# Designing a minibinder for a Hymenobacter DUF4276 protein

How can a small helical protein grip a surface where charged and nonpolar side chains lie together? Burying nonpolar atoms pays, but stripping water from a charge is costly unless a partner replaces it. The target here is a DUF4276 family protein from Hymenobacter.

Target sequence: MAKQKRVFSIGLIGENPNDSNALVALLKQRYEGRFAFTYLGKHRTGDQLSNPKMLRVLQTEFAAKQPALVIYIRDLDALASSTTKWQQRQAEFAKIKQIVGEEALFLLHVYQFEALILADIDAFNRQYRVSYSVKGDPTMVEKPKQKLMSATDKPKAARQYHENDSAEIAAKLDYAKLVKNCGYFRDFDAAFAAKLPKQ

Starting binder, 86 residues: SLFEELDDAFYEFVISDDEEAREYAREAFRLIRELRDRGEIEIPDSLEEFLEVDNPDDAADLSDELFDALLDLFLQNIMGYLRPIQ

This is the structural model for those sequences.
Amino acid sequence: MAKQKRVFSIGLIGENPNDSNALVALLKQRYEGRFAFTYLGKHRTGDQLSNPKMLRVLQTEFAAKQPALVIYIRDLDALASSTTKWQQRQAEFAKIKQIVGEEALFLLHVYQFEALILADIDAFNRQYRVSYSVKGDPTMVEKPKQKLMSATDKPKAARQYHENDSAEIAAKLDYAKLVKNCGYFRDFDAAFAAKLPKQ
Amino acid sequence: SLFEELDDAFYEFVISDDEEAREYAREAFRLIRELRDRGEIEIPDSLEEFLEVDNPDDAADLSDELFDALLDLFLQNIMGYLRPIQ
Repeated sequence: MAKQKRVFSIGLIGENPNDSNALVALLKQRYEGRFAFTYLGKHRTGDQLSNPKMLRVLQTEFAAKQPALVIYIRDLDALASSTTKWQQRQAEFAKIKQIVGEEALFLLHVYQFEALILADIDAFNRQYRVSYSVKGDPTMVEKPKQKLMSATDKPKAARQYHENDSAEIAAKLDYAKLVKNCGYFRDFDAAFAAKLPKQ
Repeated sequence: SLFEELDDAFYEFVISDDEEAREYAREAFRLIRELRDRGEIEIPDSLEEFLEVDNPDDAADLSDELFDALLDLFLQNIMGYLRPIQ
């Protein structure tokens, strides 16, 4: 009888539950360690981080829950060449680090979370019964969420893609393809692995 | 549940401006009184003074104190209902 006593606590701060739940599905798929995930900040990000009351709520939740690692999750909503959007997202993460310290990672999806779906489009096509094509780098595709919704708005599709599907589809993606095809996710994965306990 | 409704009202109070914040504060007071009447929460001393306010509009003049009192309530009673994602 085998037992796992090691629980690694992870706090998630995201714009909505969909992106957080999708990351949980991906990490549970890839890593066999025991994780305890919790939401922080009631899924408030972006300009809400300018509200002192919201920062105090985050600080209080962090102190009470004491996660070993905090992951801040955002969509860039732009191509990587957008300096303005990039700087705004980095400033948000800097505020998070001021609250939670150095045991923090930033998962910044380029263009959006759906870039990861494009990285393993065959899994998406099987699940939705469509034949969407991806040419080249998934992170160079603009507005991939809208494109996947449109590609599945067809009578013969199994269903239409909605962002609420993100955790379900994430659980079925080939993680190795995400690392191979999405440089930002490869960098995140390496940083996440470096934060795990060495055992 | 009433705890989930209170948690939502608290966060909307934090992020809302002016009149909308007052509306969420009133909703939070209603939920707190109901939970107390059911014996499901203990009221921190800092919040009991706000619960005895005869004119709810005076709560808007004490927004920072109300925030502190609601945060104390969340730490003592409501945070236990926020479950980790498994």

All structures and binding outcomes here are predicted, not measured. Each trial changes the binder that is the running best.

## Trial 1: p.Phe10Glu and p.Val14Gln

Problem: Would one anticipate weaker predicted binding with p.Phe10Glu and p.Val14Gln?

Solution: Yes, weaker binding is predicted. Both put polar groups in place of nonpolar ones on the binder's first helix. Neither the start nor this variant docks convincingly, so contacts offer no explanation.

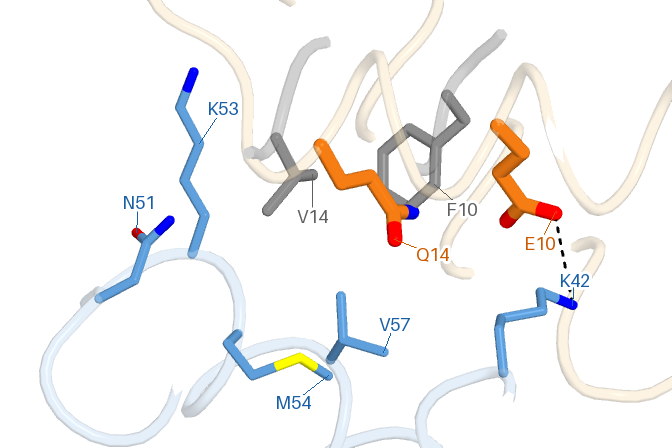
Changes p.Phe10Glu and p.Val14Gln (old side chains gray, new orange) near target Lys42, Met54 and Val57 (blue). Throughout, dashed lines are the polar contacts of just the one model drawn; a bond that most other predictions lack is treated as absent in the text.

## Trial 2: p.Val14His and p.Phe67Tyr

Problem: Are p.Val14His and p.Phe67Tyr predicted to make a better or a worse binder?

Solution: A worse one, by prediction. The first helix gains an imidazole and the fourth a hydroxyl, but the binder's placement remains uncertain.

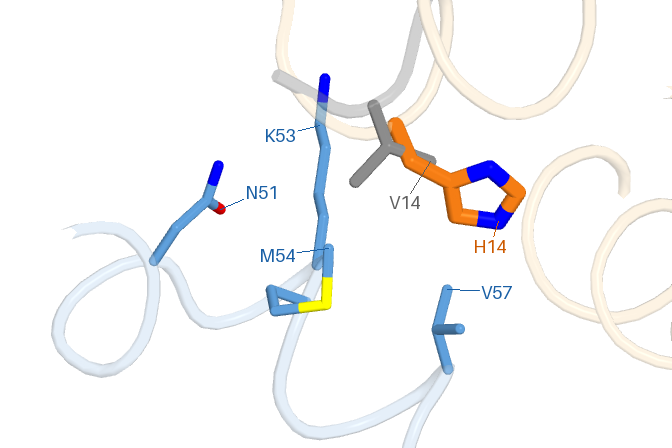
Change p.Val14His near target Asn51, Lys53, Met54 and Val57.

## Trial 3: p.Val14Leu and p.Leu71Val

Problem: True or false: with p.Val14Leu and p.Leu71Val, the binder falls behind the running best.

Solution: True, it is predicted to bind less well. Both positions stay nonpolar, growing on the first helix and shrinking on the fourth. No reliable pose emerges to show why.

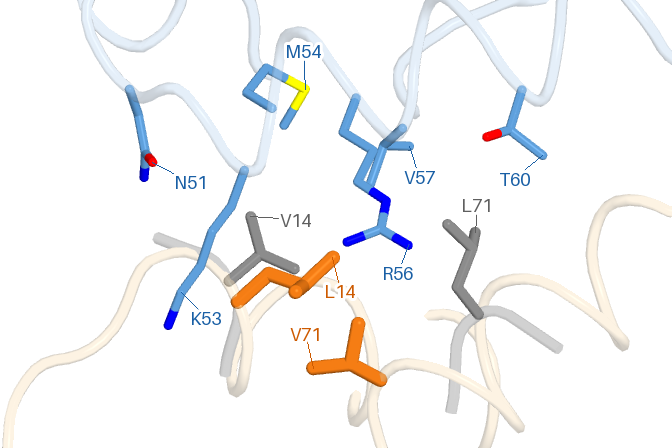
Changes p.Val14Leu and p.Leu71Val near target Met54, Arg56, Val57 and Thr60.

## Trial 4: p.Phe13Asp and p.Ile85Phe

Problem: Are p.Phe13Asp and p.Ile85Phe expected to weaken binding?

Solution: Yes, weaker binding is expected. The first helix trades a ring for a charge, and the tail gains a ring. Docking is still unresolved, so the start remains the running best.

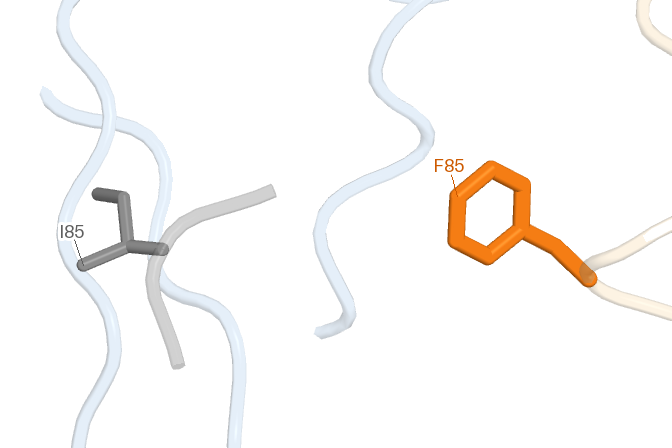
Change p.Ile85Phe, with the old binder laid onto the new pose and no target residue close enough to draw.

## Trial 5: p.Tyr11Phe and p.Phe13Leu

Problem: Do p.Tyr11Phe and p.Phe13Leu help or hurt?

Solution: They help predicted binding, and both carry forward. A credible pose appears, with Phe11 of the first helix against target Gly41, Lys42 and Val57, while Leu13 makes no lasting contact. Losing the hydroxyl may make the ring easier to bury, though neither change is tested alone.

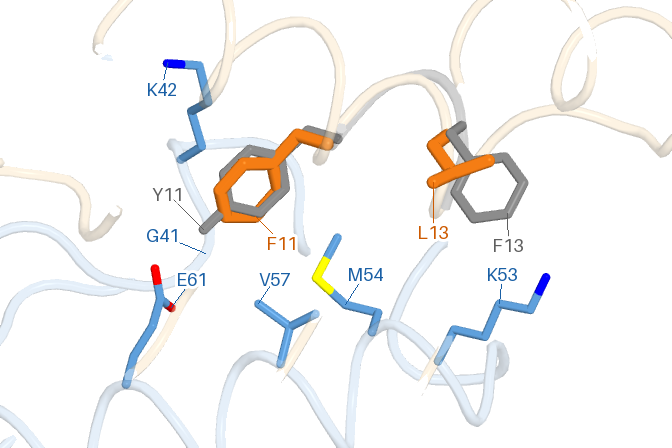
Changes p.Tyr11Phe and p.Phe13Leu near target Gly41, Lys42, Lys53 and Val57.

## Trial 6: p.Ile15Val and p.Ala60Val

Problem: True or false: p.Ile15Val with p.Ala60Val is modelled to bind less well than the running best.

Solution: False; it is predicted to bind better, and both are kept. Val15 rests on target Arg44 and Gln48 just as isoleucine does, and binder loop position 60 has no stable contact either way. The contacts leave the gain unexplained.

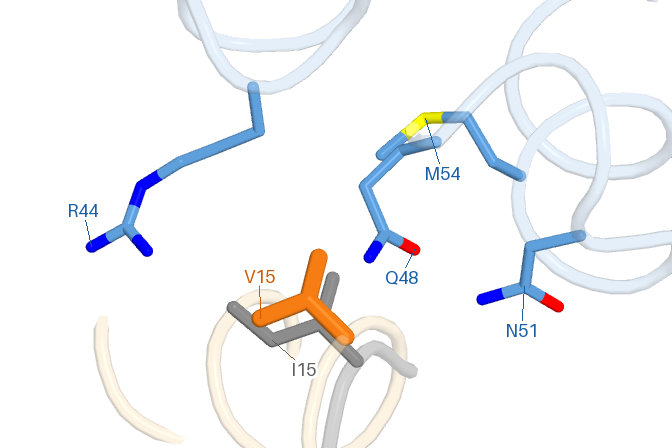
Change p.Ile15Val beside target Arg44 and Gln48.

## Trial 7: p.Leu75Glu and p.Ile85Thr

Problem: Would one anticipate weaker predicted binding with p.Leu75Glu and p.Ile85Thr?

Solution: Yes, much weaker binding is predicted. In the running best, Leu75 of the fourth helix leans on target Thr60, and Ile85 grazes target Phe37. With both made polar, the pose becomes unreliable; either could be responsible.

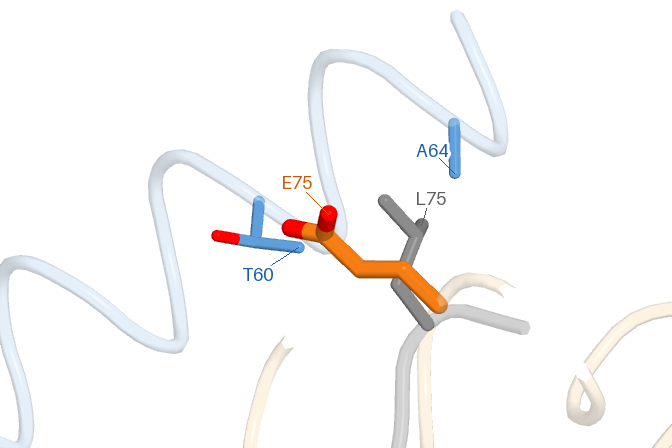
Change p.Leu75Glu, laid onto the earlier pose, near target Thr60 and Ala64.

## Trial 8: p.Phe11Leu and p.Leu82Ile

Problem: Are p.Phe11Leu and p.Leu82Ile expected to make a better or a worse binder?

Solution: A far worse one, by prediction. Phe11 covers target Gly41, Lys42, Met54 and Val57, whereas Leu82 has no regular partner. The variant loses its defined pose, plausibly because leucine cannot replace the broad, flat ring.

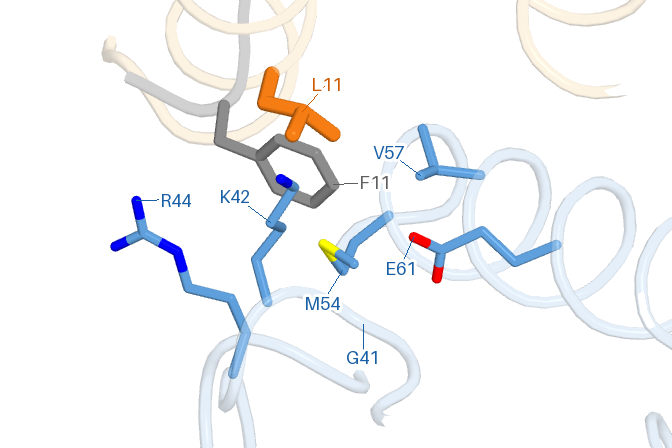
Change p.Phe11Leu near target Gly41, Lys42, Met54 and Val57.

## Trial 9: p.Phe74Tyr and p.Gly80Asp

Problem: True or false: p.Phe74Tyr and p.Gly80Asp weaken predicted binding.

Solution: False; predicted binding improves, and both carry forward. On the fourth helix, Phe74 only brushes target Glu61, but Tyr74 hydrogen-bonds to it. Asp80 forms a salt bridge with target Lys65, where glycine offers nothing. Either new pairing, or both, may account for the gain.

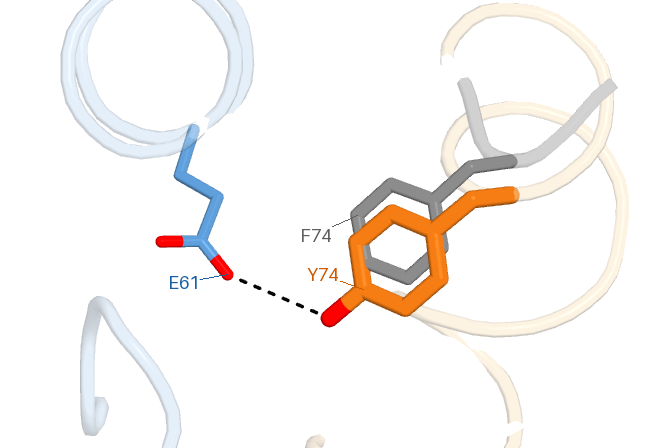
Change p.Phe74Tyr beside target Glu61.

## Trial 10: p.Phe67Ala and p.Tyr74Leu

Problem: Is the variant with p.Phe67Ala and p.Tyr74Leu expected to bind less well than the running best?

Solution: Yes, far weaker binding is expected. The changes remove the ring lying against target Lys53 and Arg56 and the hydroxyl bonded to target Glu61. No trustworthy pose survives, and the two losses cannot be separated.

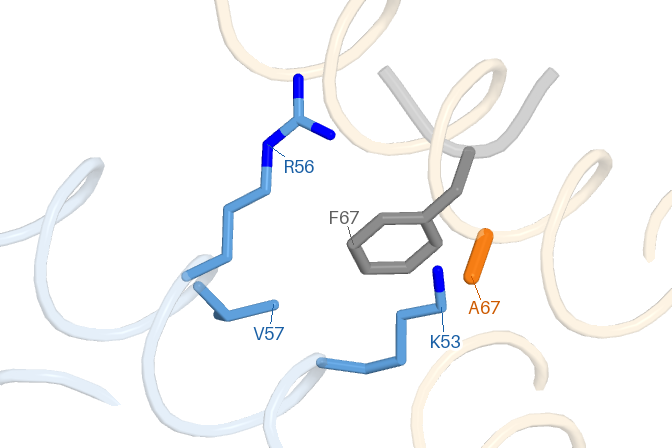
Change p.Phe67Ala near target Lys53, Arg56 and Val57.

## Trial 11: p.Phe11Leu and p.Val15Ile

Problem: Do p.Phe11Leu and p.Val15Ile improve or impair the binder?

Solution: They greatly impair predicted binding. Leu11 touches target Lys42 and Arg44 but gives up Gly41 and Val57, while Ile15 keeps only target Gln48. Binder Tyr74 and Arg83 also lose their hydrogen bonds to target Glu61 and Lys65. This second setback with Leu11 suggests the ring matters.

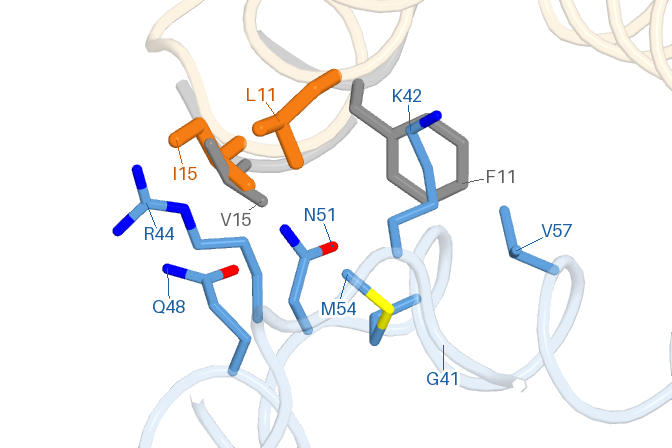
Changes p.Phe11Leu and p.Val15Ile near target Lys42, Arg44, Gln48 and Val57.

## Trial 12: p.Leu13Phe and p.Leu75Asp

Problem: True or false: p.Leu13Phe and p.Leu75Asp leave the binder behind the running best.

Solution: False; it is modelled to bind better, and both are kept. Position 13 regains its original phenylalanine and loses a backbone hydrogen bond to target Lys53. Asp75 retains leucine's contact with target Thr60, so this position tolerates a charge. Binder Phe67 now also reaches target Val57, which may contribute.

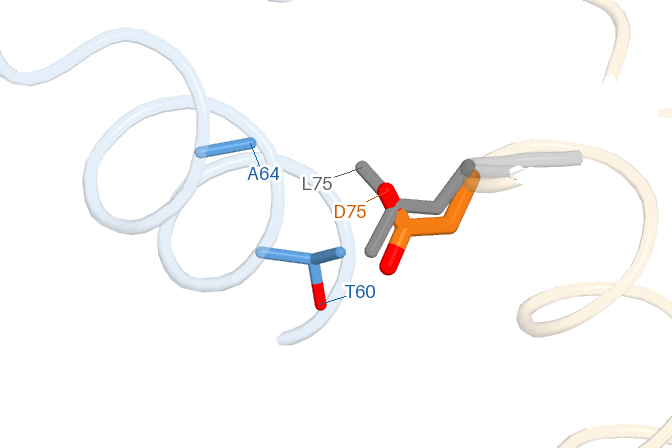
Change p.Leu75Asp near target Thr60 and Ala64.

## Trial 13: p.Phe67His and p.Arg83Met

Problem: Would one anticipate weaker predicted binding with p.Phe67His and p.Arg83Met?

Solution: Yes, far weaker binding is predicted. Phe67 spans target Lys53, Arg56 and Val57. Arg83, in the tail, lies against the like-charged target Lys42 and makes a backbone hydrogen bond to Lys65. Despite removing that possible repulsion, the variant has no dependable pose, perhaps because histidine is too small and polar.

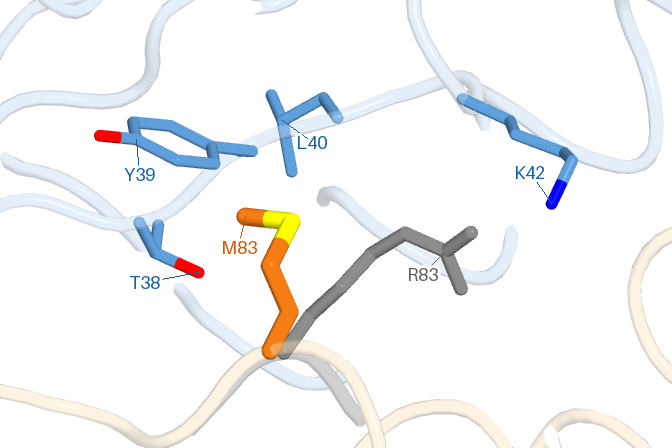
Change p.Arg83Met, laid onto the earlier pose, near target Tyr39 and Lys42.

## Trial 14: p.Met79Gly and p.Arg83Asn

Problem: Are p.Met79Gly and p.Arg83Asn predicted to make a better or a worse binder?

Solution: Neither; predicted binding stays comparable, and the running best stands. Gly79 abandons methionine's contacts with target Glu61, Ala64 and Lys65, and binder Asp80 loses its salt bridge. Asn83 leaves target Lys42, keeps the backbone bond to Lys65 and adds a hydrogen bond to Glu61. Gains and losses may cancel.

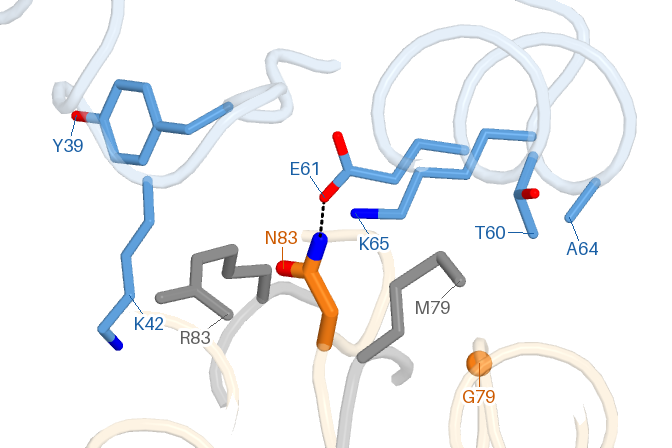
Changes p.Met79Gly and p.Arg83Asn near target Lys42, Glu61, Ala64 and Lys65.

## Trial 15: p.Phe11Tyr and p.Leu71Met

Problem: True or false: p.Phe11Tyr and p.Leu71Met weaken computed binding.

Solution: True, predicted binding drops sharply. Tyr11 keeps the ring's contacts and adds a hydrogen bond to target Glu61; Met71 keeps target Val57 and Thr60 but loses Arg56. Binder Met79 slips off Glu61, and Asp80 and Arg83 lose their bonds to target Lys65. An added hydrogen bond apparently cannot offset this wider disruption.

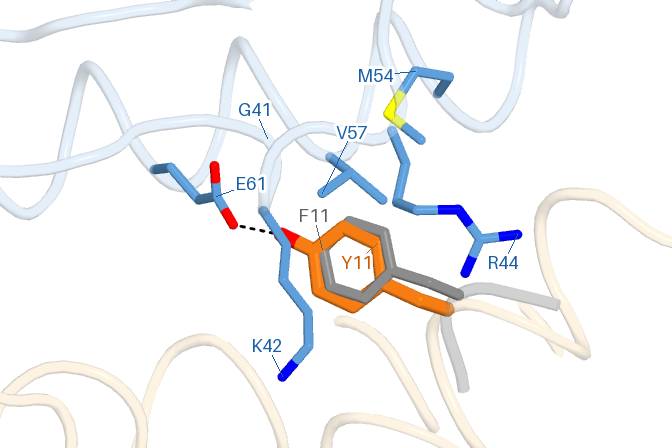
Change p.Phe11Tyr near target Lys42, Met54, Val57 and Glu61.

## Trial 16: p.Phe67Ile and p.Leu71Trp

Problem: Is the variant with p.Phe67Ile and p.Leu71Trp expected to bind less well than the running best?

Solution: Yes, much weaker binding is expected. Phe67 and Leu71, a helical turn apart, both press on target Arg56 and Val57. The variant docks uncertainly, suggesting that shape matters here as well as nonpolar character.

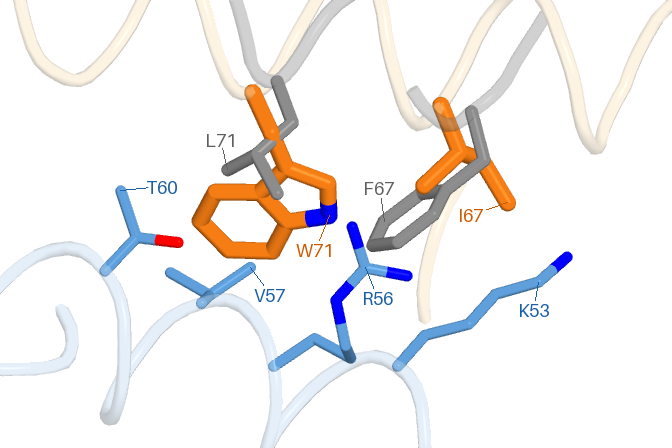
Changes p.Phe67Ile and p.Leu71Trp, laid onto the earlier pose, near target Lys53, Arg56, Val57 and Thr60.

## Trial 17: p.Asp8Glu and p.Phe11Glu

Problem: Do p.Asp8Glu and p.Phe11Glu help or hurt?

Solution: They hurt predicted binding badly. Glu8 loses aspartate's salt bridge to target Lys42. Glu11 still touches Lys42 and pairs with target Arg44, but leaves Gly41, Met54 and Val57 and approaches the like-charged Glu61. Binder Glu12 loses its own bridge to Arg44, and Asp7 and Tyr74 lose packing. The new ion pair seems a poor trade.

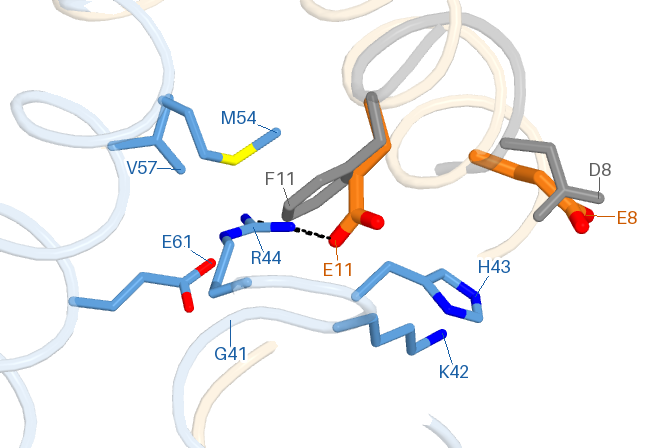
Changes p.Asp8Glu and p.Phe11Glu near target Lys42, Arg44, Val57 and Glu61.

## What this target wants

The best design comes from trial 12. It carries p.Tyr11Phe, p.Ile15Val, p.Ala60Val, p.Phe74Tyr, p.Leu75Asp and p.Gly80Asp, and is confidently modelled, with far better predicted binding than the start.

Final binder: SLFEELDDAFFEFVVSDDEEAREYAREAFRLIRELRDRGEIEIPDSLEEFLEVDNPDDAVDLSDELFDALLDLYDQNIMDYLRPIQ

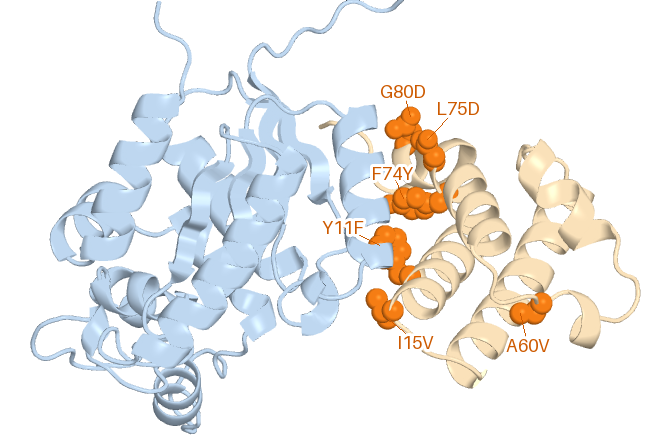
The final complex, with the target pale blue, the binder pale orange and side chains differing from the start as orange spheres.

The predictions favor a nonpolar center, with binder Phe10, Phe11, Val14, Phe67 and Leu71 gathered around target Val57, and Val15 alongside on target Arg44 and Gln48. Around it, they favor acids facing the target's positive charges: binder Asp7 and Asp8 with Lys42, Glu12 with Arg44, Asp68 with Arg56, and Asp80 with Lys65. Binder Tyr74 supplies a hydrogen-bond donor for target Glu61, while positions 75, 79 and 83 appear more flexible in what they accept.

Because the changes come in pairs, individual blame is inferred. Still, every variant that replaces Phe11, Val14, Phe67 or Leu71 is predicted to bind worse. The predictions therefore favor preserving those shapes, and avoiding polar groups or size changes in the center, even when they offer a new bond.